# Binder side chains at the surface of shikimate kinase

A methionine projects from a glycine-rich loop of shikimate kinase, the target of this 66-residue minibinder. Around it lie isoleucines, phenylalanines and charged side chains of both signs. Every structure here is modelled, and every gain, loss or neutral effect is a computational estimate.

Target sequence: MQTNLNNVVLVGPMGSGKTTVGRRLSEKLGVNFYDADHEIIDKTGVSIDHIFDVEGEEGFRKRESDVLKELCSKDNIVLATGGGAVISKENRFEISKTGSVIYLLSSVDQILRRTAKSKTRPLLENSSNKRKTITDIIEARDPLYREIATIIIDTNEKKLNEVIHEILTHLQR

Starting binder: ERLIRLADYSDEELRELGRKFGGSEAYPALQWMIDHGLGDMEFTYRELFDFFQPARPLWRREARRQ

Folding the sequences together gives this model.
């Protein structure tokens, strides 16, 4: 039950399915879906890789912040954000004031599957150091997501429909 | 969209990538990721950037203990 801008913002690390969940959620809610990275590409006409090559990290951060401010000023949208968007205090402010913020948790296994070169190699063959390092990286950013999250959804071992249902239940829709 | 696998990069390529990610601490942090088993993972540029940023403080913490 939203009483202000009625926006829904998805945050979370890579592998959490923000774009897939966001697109499906927007269809269920009957609202427009935006992905911040896609919006950056649309506005610049070039890939994210190209922005980093030409303008570096600083240029990308500025473009990301500008796009988020614009998108967060809209009404009745679902917005998927890049995993690192929450590093900026300004981005966290814009996201937190615009509506419900859904933190989609990701597991080490989800990240390993997303980044694996071969789908036939068992995840258990990855070293314990690798898994611990990924865990530490996830945990280092976790507080920033929790700071602004209205709702936290664990996506591990859940199907898309289960995640959507859980979100809709929290939104009372 | 280009996939990056850090283990495939030469030292000079890692230094160039580090310069794009904003400075002198970037190269050691990328090497730290390789040393901790992340070199064989395939990232887009955006995904690497997302992973690289929180790895920087972890690298600094480990370096101070030495």
């Amino acid at each position: 039950m939203q009483t202000n801008l009625n926006n829904v913002v998805l945050v979370g690390p890579m592998g959490s399915g923000k774009t897939t969940v966001g697109r499906r959620l927007s269809e269920k809610l009957g609202v427009n879906f935006y992905d911040a990275d896609h919006e950056i590409i649309d506005k610049t006409g070039v890939s994210i890789d190209h922005i980093f090559d030409v303008e570096g990290e600083e240029g990308f951060r500025k473009r990301e912040s500008d796009v988020l401010k614009e998108l967060c000023s809209k009404d009745n949208i679902v917005l998927a954000t890049g995993g690192g968007a929450v590093i900026s205090k300004e981005n966290r402010f814009e996201i937190s004031k615009t509506g419900s913020v859904i933190y989609l948790l990701s597991s080490v296994d989800q990240i390993l599957r997303r980044t694996a070169k071969s789908k036939t190699r068992p995840l258990l063959e990855n070293s314990s150091n690798k898994r611990k390092t990924i865990t530490d990286i996830i945990e280092a950013r976790d507080p920033l997501y929790r700071e602004i999250a209205t709702i936290i959804i664990d996506t591990n071992e859940k199907k898309l429909n289960e995640v959507i249902h859980e979100i809709l239940t929290h939104l009372q829709r | 969209e280009r996939l990056i696998r850090l283990a495939d990069y030469s030292d000079e390529e890692l230094r160039e990538l580090g310069r794009k990610f904003g400075g002198s601490e970037a190269y050691p942090a990328l090497q730290w990721m390789i040393d901790h088993g992340l070199g064989d993972m395939e990232f887009t540029y955006r995904e690497l950037f997302d992973f690289f940023q929180p790895a920087r403080p972890l690298w600094r913490r480990e370096a101070r203990r030495q």

1. Predicted affinity after the binder edits Glu1Asn + Arg2Ile + Lys20Ile + Gln53Arg: greatly reduced. The candidate has no reliable bound arrangement. Isoleucine cannot keep Lys20's salt bridge to target Asp53, but the damage cannot be assigned to one edit.

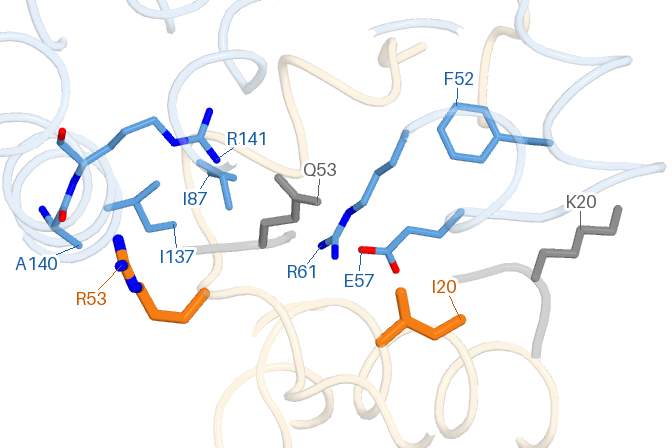
Lys20Ile and Gln53Arg overlaid on the earlier pose near target Phe52, Glu57 and Ile87, with old side chains gray, new ones orange and target residues blue. Each close-up shows one of several predicted models, with close polar atoms joined by dashes; some don't hold up in repeat predictions, and the text doesn't count them.

2. Introducing Phe51Met is predicted to lower binding. In the binder's third helix, Phe51 lies against target Met14, Ile111, Ile134 and Ile137. Methionine reaches only Met14 and Ile137, suggesting that this hydrophobic patch needs the breadth of a ring.

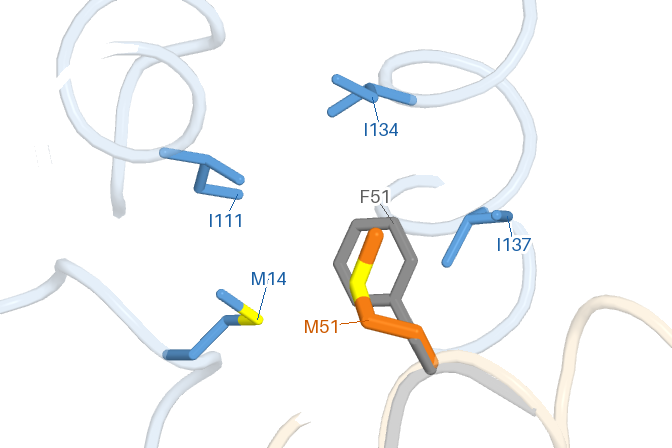
Phe51Met among target Met14, Ile111, Ile134 and Ile137.

3. Lys20Arg + Glu42Met + Phe43Tyr + Phe51Pro is expected to be highly detrimental relative to the starting design. No convincing complex forms. Proline removes the ring at binder position 51 and may distort its helix, though the other edits could contribute.

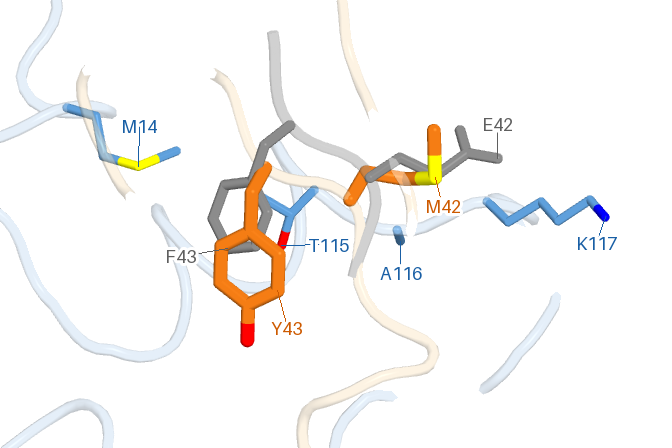
Glu42Met and Phe43Tyr overlaid on the earlier pose near target Met14, Thr115 and Lys117.

4. Predicted affinity after Glu42Met alone: improved. This binder loop residue keeps its backbone hydrogen bond to target Thr115 and now also rests against target Lys117, whose hydrocarbon stem plausibly suits methionine. The candidate becomes the best design so far.

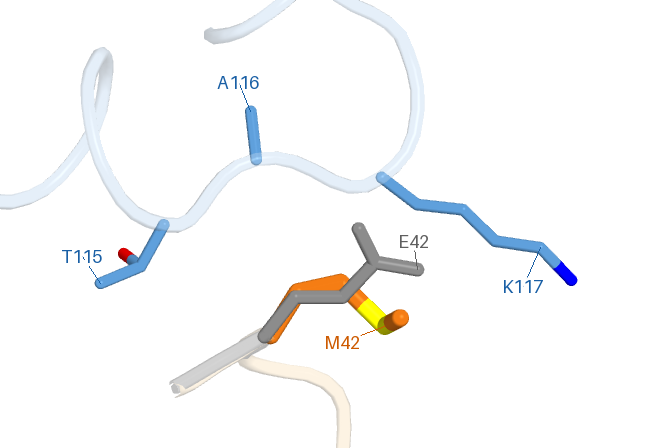
Glu42Met beside target Thr115, Ala116 and Lys117.

5. Introducing Glu47Asp + Phe49His + Phe51Asp is predicted to lower binding sharply. The model finds no dependable placement. The edits shorten the acid paired with target Arg114, put a polar ring where binder Phe49 meets target Phe52, and aim a charge at the hydrophobic patch. Any of these could be costly.

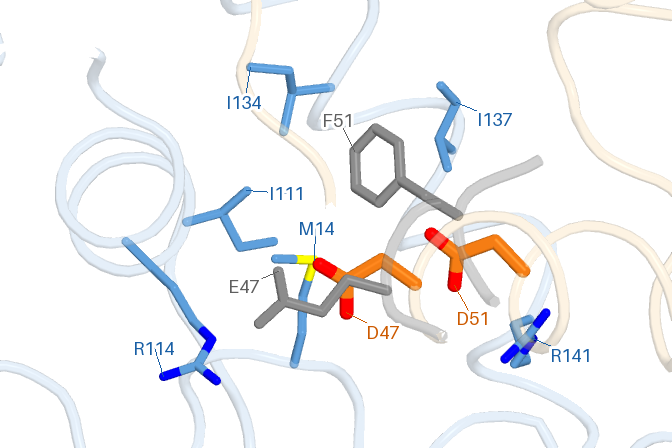
Phe51Asp and Glu47Asp overlaid on the earlier pose near target Met14, Arg114 and Ile137.

6. Phe43Trp + Glu47Asp + Leu58Lys is expected to be strongly detrimental relative to the best design so far. The docking is uncertain. Tryptophan may crowd target Met14 and Thr115, aspartate may fall short of target Arg114, and lysine replaces a leucine lying on target Asp136 and Ile137.

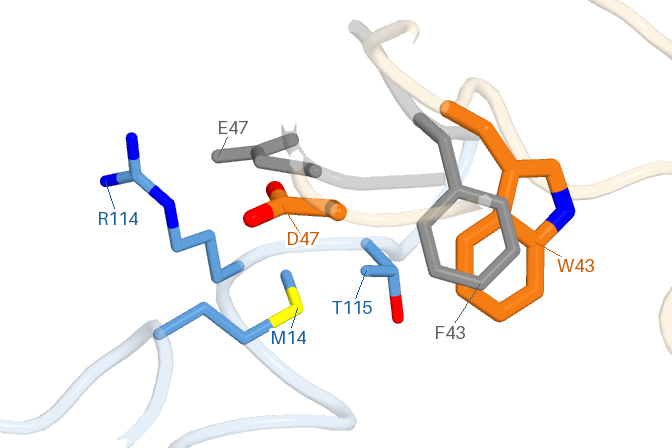
Phe43Trp and Glu47Asp overlaid on the earlier pose near target Met14, Arg114 and Thr115.

7. Predicted affinity after Tyr45Phe + Arg46Ile + Gln53Arg + Leu58Asn: greatly reduced. The binder shifts. Its Ile46 finds hydrophobic neighbors but lacks arginine's salt bridges to target Asp37 and Glu64, and its Asn58 makes no lasting contact. A new salt bridge from binder Arg53 to target Glu57 apparently cannot compensate.

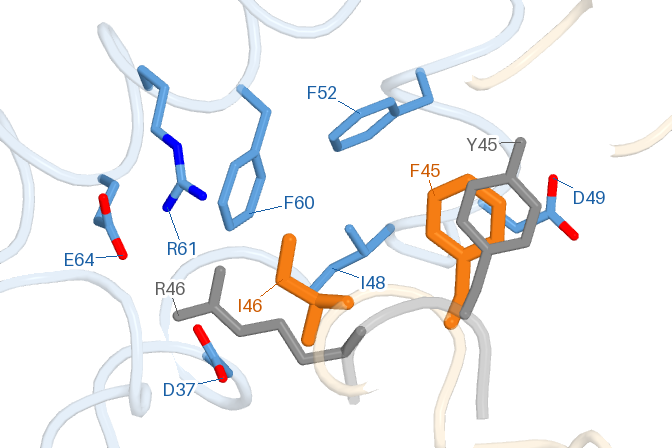
Arg46Ile and Tyr45Phe near target Asp37, Phe52, Phe60 and Glu64.

8. Introducing Pro54Thr is predicted to leave binding about the same. Threonine preserves the contact with target Ile137 and hydrogen-bonds to target Arg141, where proline only packed. Binder Gln53 loses its hydrogen bond to target Glu57, so gains and losses may cancel. The edit is not kept here.

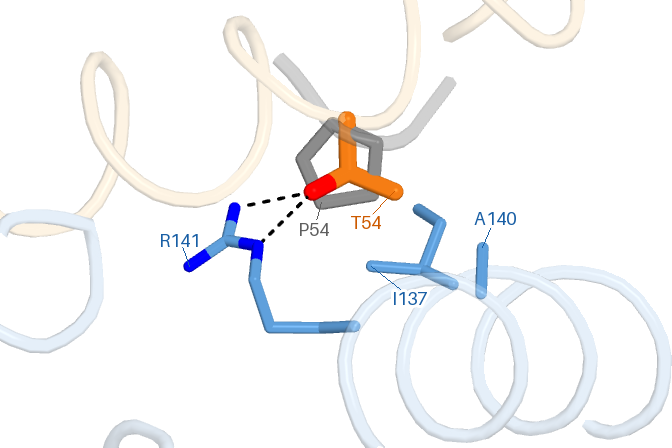
Pro54Thr beside target Ile137, Ala140 and Arg141.

9. Trp32Phe + Met41Leu + Pro54Asp + Pro57His is expected to be detrimental. Binder Asp54 gains a salt bridge to target Arg141. However, Phe32 in the binder's second helix loses hold of target Thr133 and Ile137, and binder Leu41 misses target Ile134. The lost packing may outweigh the new ion pair.

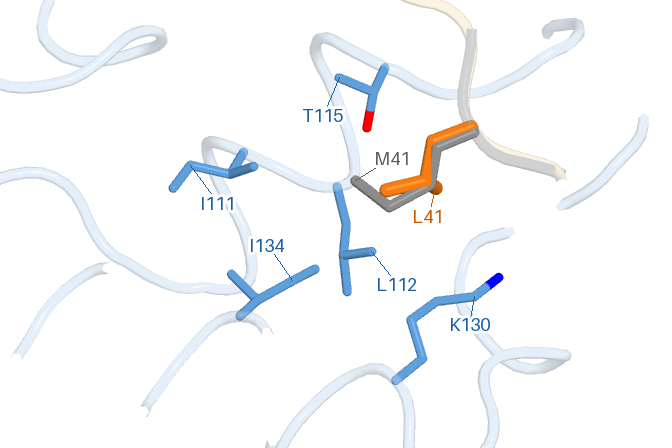
Met41Leu near target Thr115, Lys130 and Ile134.

10. Predicted affinity after Trp32Phe + Leu38Phe + Met42Pro: greatly reduced. No trustworthy pose emerges. The first two edits reshape the binder's face against target Thr133, while proline removes a backbone NH at the position bonded to target Thr115. Their effects cannot be separated.

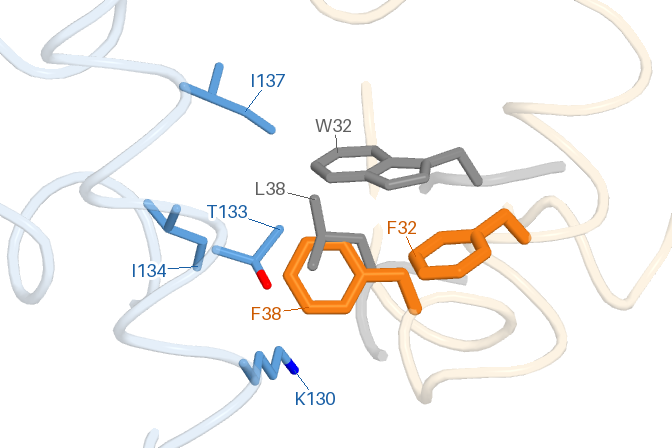
Trp32Phe and Leu38Phe overlaid on the earlier pose near target Thr133, Ile134 and Ile137.

11. Introducing Lys20Glu is predicted to lower binding sharply. Lys20, in the binder's first helix, pairs with target Asp53. With its charge reversed, the candidate has no settled placement, probably because this acidic part of the target repels a carboxylate.

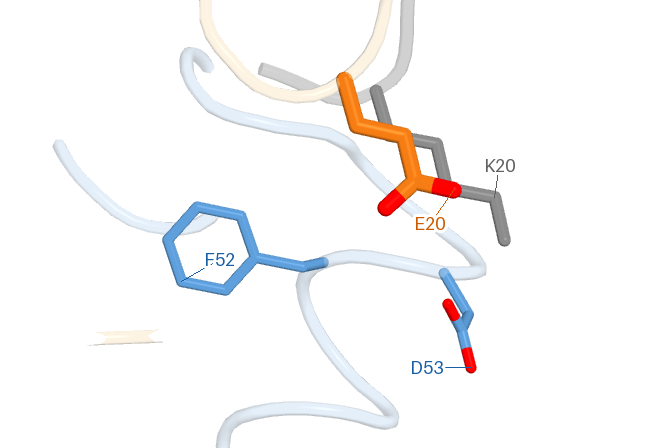
Lys20Glu overlaid on the earlier pose near target Phe52 and Asp53.

12. Gln53Ser is expected to be detrimental. Binder Gln53 hydrogen-bonds to target Glu57 and leans on target Ile87. Serine only grazes target Arg61, Ile87 and Arg141, so it appears too short to span the gap.

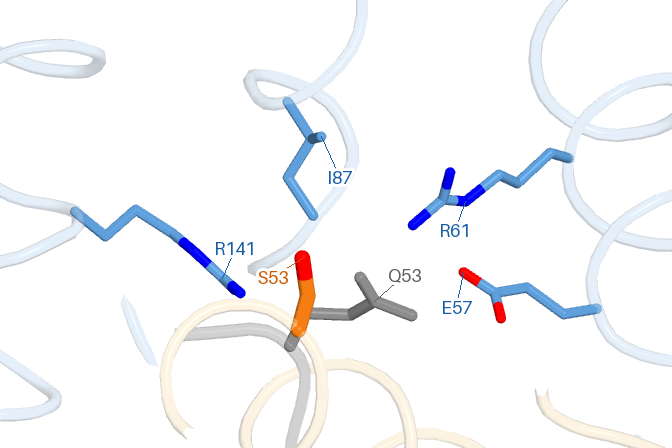
Gln53Ser among target Glu57, Arg61, Ile87 and Arg141.

13. Predicted affinity after Glu47Gln: greatly reduced. Binder Glu47 lies against target Met14 and forms a salt bridge with target Arg114. Glutamine has nearly the same shape, yet yields no credible complex, which points to the negative charge as the essential feature.

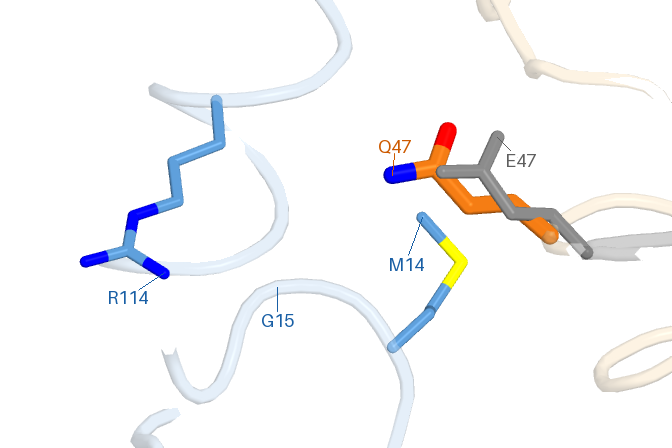
Glu47Gln near target Met14, Gly15 and Arg114.

14. Introducing Arg46Glu + Asp50Glu + Phe51Tyr + Leu58Glu is predicted to lower binding steeply. The candidate cannot be placed with confidence. Binder Glu46 would face the acids of target Asp37 and Glu64, and binder Tyr51 would bring a hydroxyl to the hydrophobic patch. Both are plausible causes, but neither is isolated.

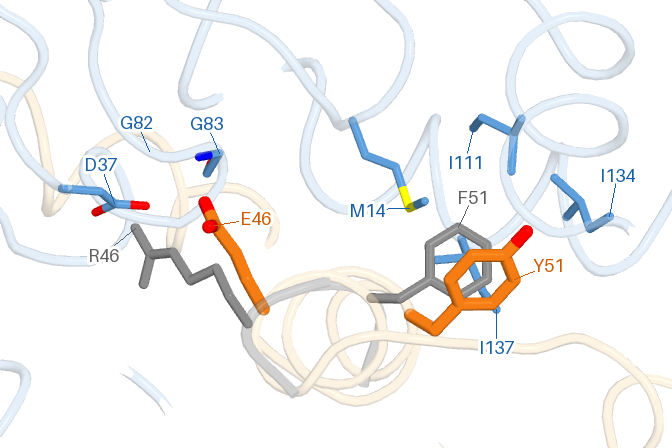
Phe51Tyr and Arg46Glu overlaid on the earlier pose near target Met14, Asp37 and Ile134.

15. Glu16Asp + Lys20Gln + Met42Asp + Pro54Thr is expected to be beneficial. Neutral Gln20 of the binder nestles against target Phe52 and Asp53, while binder Arg19 takes over the salt bridge to Asp53. Binder Thr54 again bonds to target Arg141. Binder Asp42 keeps the backbone bond to target Thr115 but gives up target Lys117, and binder Asp16 sits near the like charge of target Asp53. No single edit can be credited, and all four carry forward.

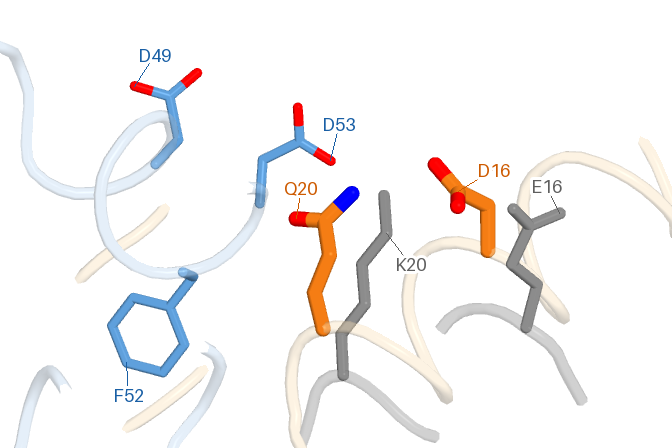
Lys20Gln and Glu16Asp near target Asp49, Phe52 and Asp53.

16. Predicted affinity after Asp50Tyr: greatly reduced. Binder Asp50 hydrogen-bonds to the backbone of target Gly83 and Gly84. Tyrosine adds packing against target Pro13 and Met14 but forfeits those bonds, and binder Phe43 loses touch with Met14. The glycine loop seems to prefer a compact acceptor to a bulky ring.

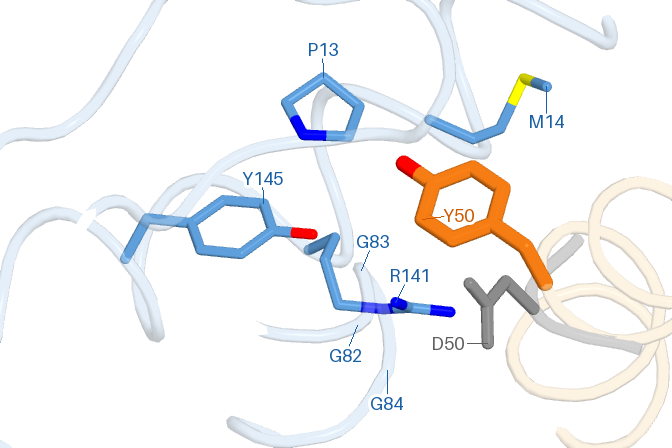
Asp50Tyr near target Pro13, Met14, Gly83, Gly84 and Arg141.

17. Introducing Tyr45Phe + Pro57Glu + Trp59Tyr is predicted to raise binding. Binder Phe45 covers target Asp49 and Phe52 as tyrosine did, and binder positions 57 and 59 make no stable contact before or after. Elsewhere, binder Gln20 gains hydrogen bonds to target Asp53 and the backbone of Asp49. Binder Asp16 no longer crowds that Asp53, though binder Arg19 also lets go of it. The edited residues' own contacts do not explain the gain. This candidate becomes the best design so far.

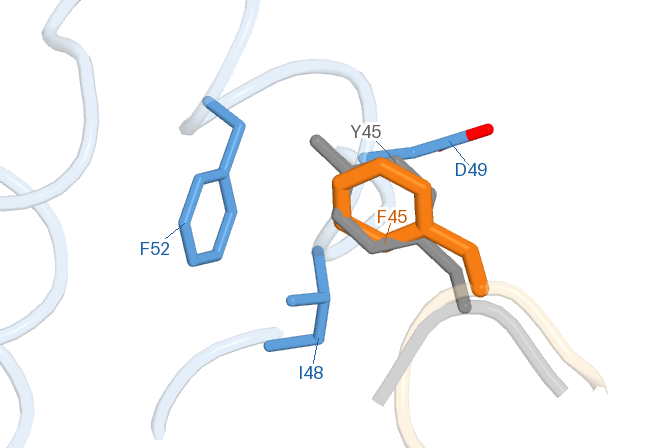
Tyr45Phe beside target Ile48, Asp49 and Phe52.

18. Arg5Asp + Trp32Asn + Leu38Thr is expected to be highly detrimental. The bound arrangement becomes doubtful. Binder Arg5 only brushes target Lys117, so the likelier cause is the exchange of Trp32 and Leu38, both resting on target Thr133, for small polar residues.

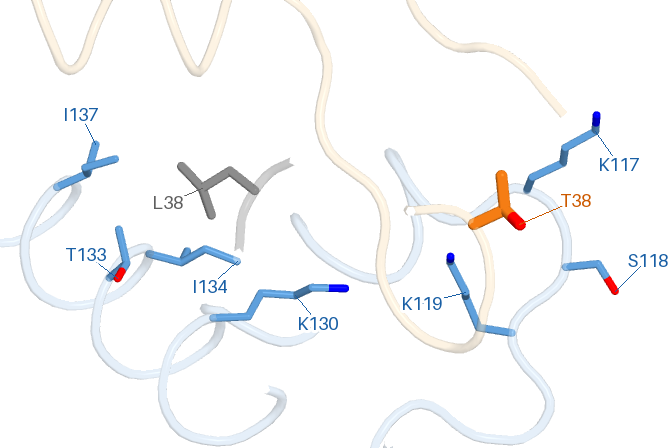
Leu38Thr overlaid on the earlier pose near target Lys130, Thr133 and Ile134.

19. Predicted affinity after Trp32Met: greatly reduced. Methionine fails to hold target Thr133. Binder Leu38 moves from Thr133 to target Ile134 and Ile137, and binder His36 loses its backbone hydrogen bond to Thr133. The large indole may both cover the target and brace its own neighbors.

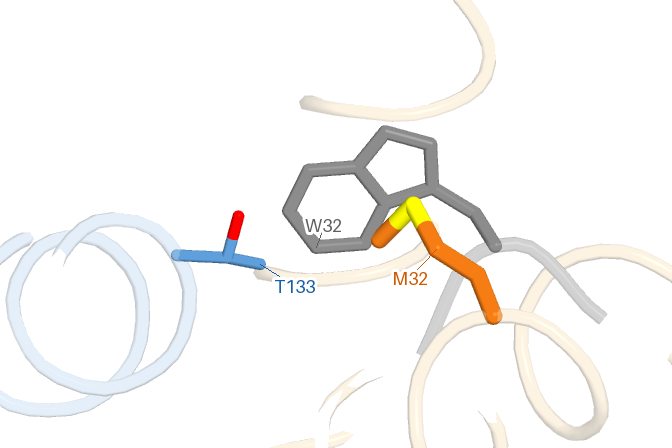
Trp32Met beside target Thr133.

The best design overall is candidate 17, predicted to bind far better than the start, with a confidently modelled interface. Its net edits are Glu16Asp + Lys20Gln + Glu42Asp + Tyr45Phe + Pro54Thr + Pro57Glu + Trp59Tyr.

Final binder: ERLIRLADYSDEELRDLGRQFGGSEAYPALQWMIDHGLGDMDFTFRELFDFFQTARELYRREARRQ

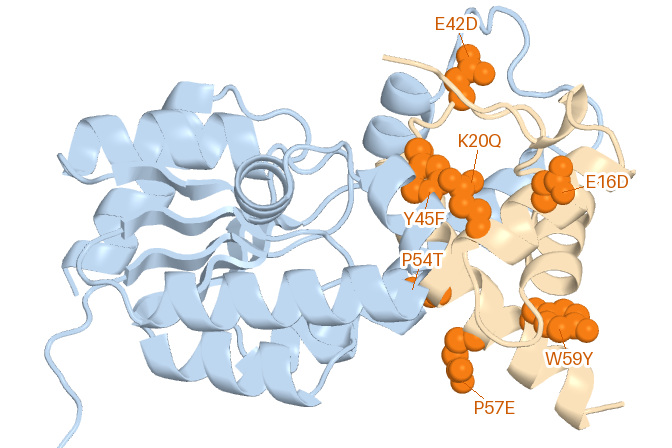
The final complex, with the target pale blue, the binder pale orange and side chains that differ from the start as orange spheres.

The predictions favor a binder whose third helix combines hydrophobic packing with well-placed charges. Single edits support phenylalanine at binder position 51 for the patch around target Met14, glutamate at 47 for target Arg114, aspartate at 50 for the target's glycine loop, and glutamine at 53 to reach target Ile87. From the second helix, tryptophan at 32 is favored against target Thr133. Binder Arg46, facing target Asp37 and Glu64, and the packing of binder Leu38, Met41, Phe43, Phe49 and Leu58 also look worth keeping, though these change only alongside other edits.

There is more latitude at binder position 42, where glutamate, methionine and aspartate all keep the backbone bond to target Thr115, and at 54, which accepts proline or threonine. Position 45 accommodates tyrosine or phenylalanine, and position 20 lysine or glutamine. The predictions argue against an acid at binder position 20, a neutral amide at 47, a bulky ring at 50, and smaller side chains at 32, 51 and 53.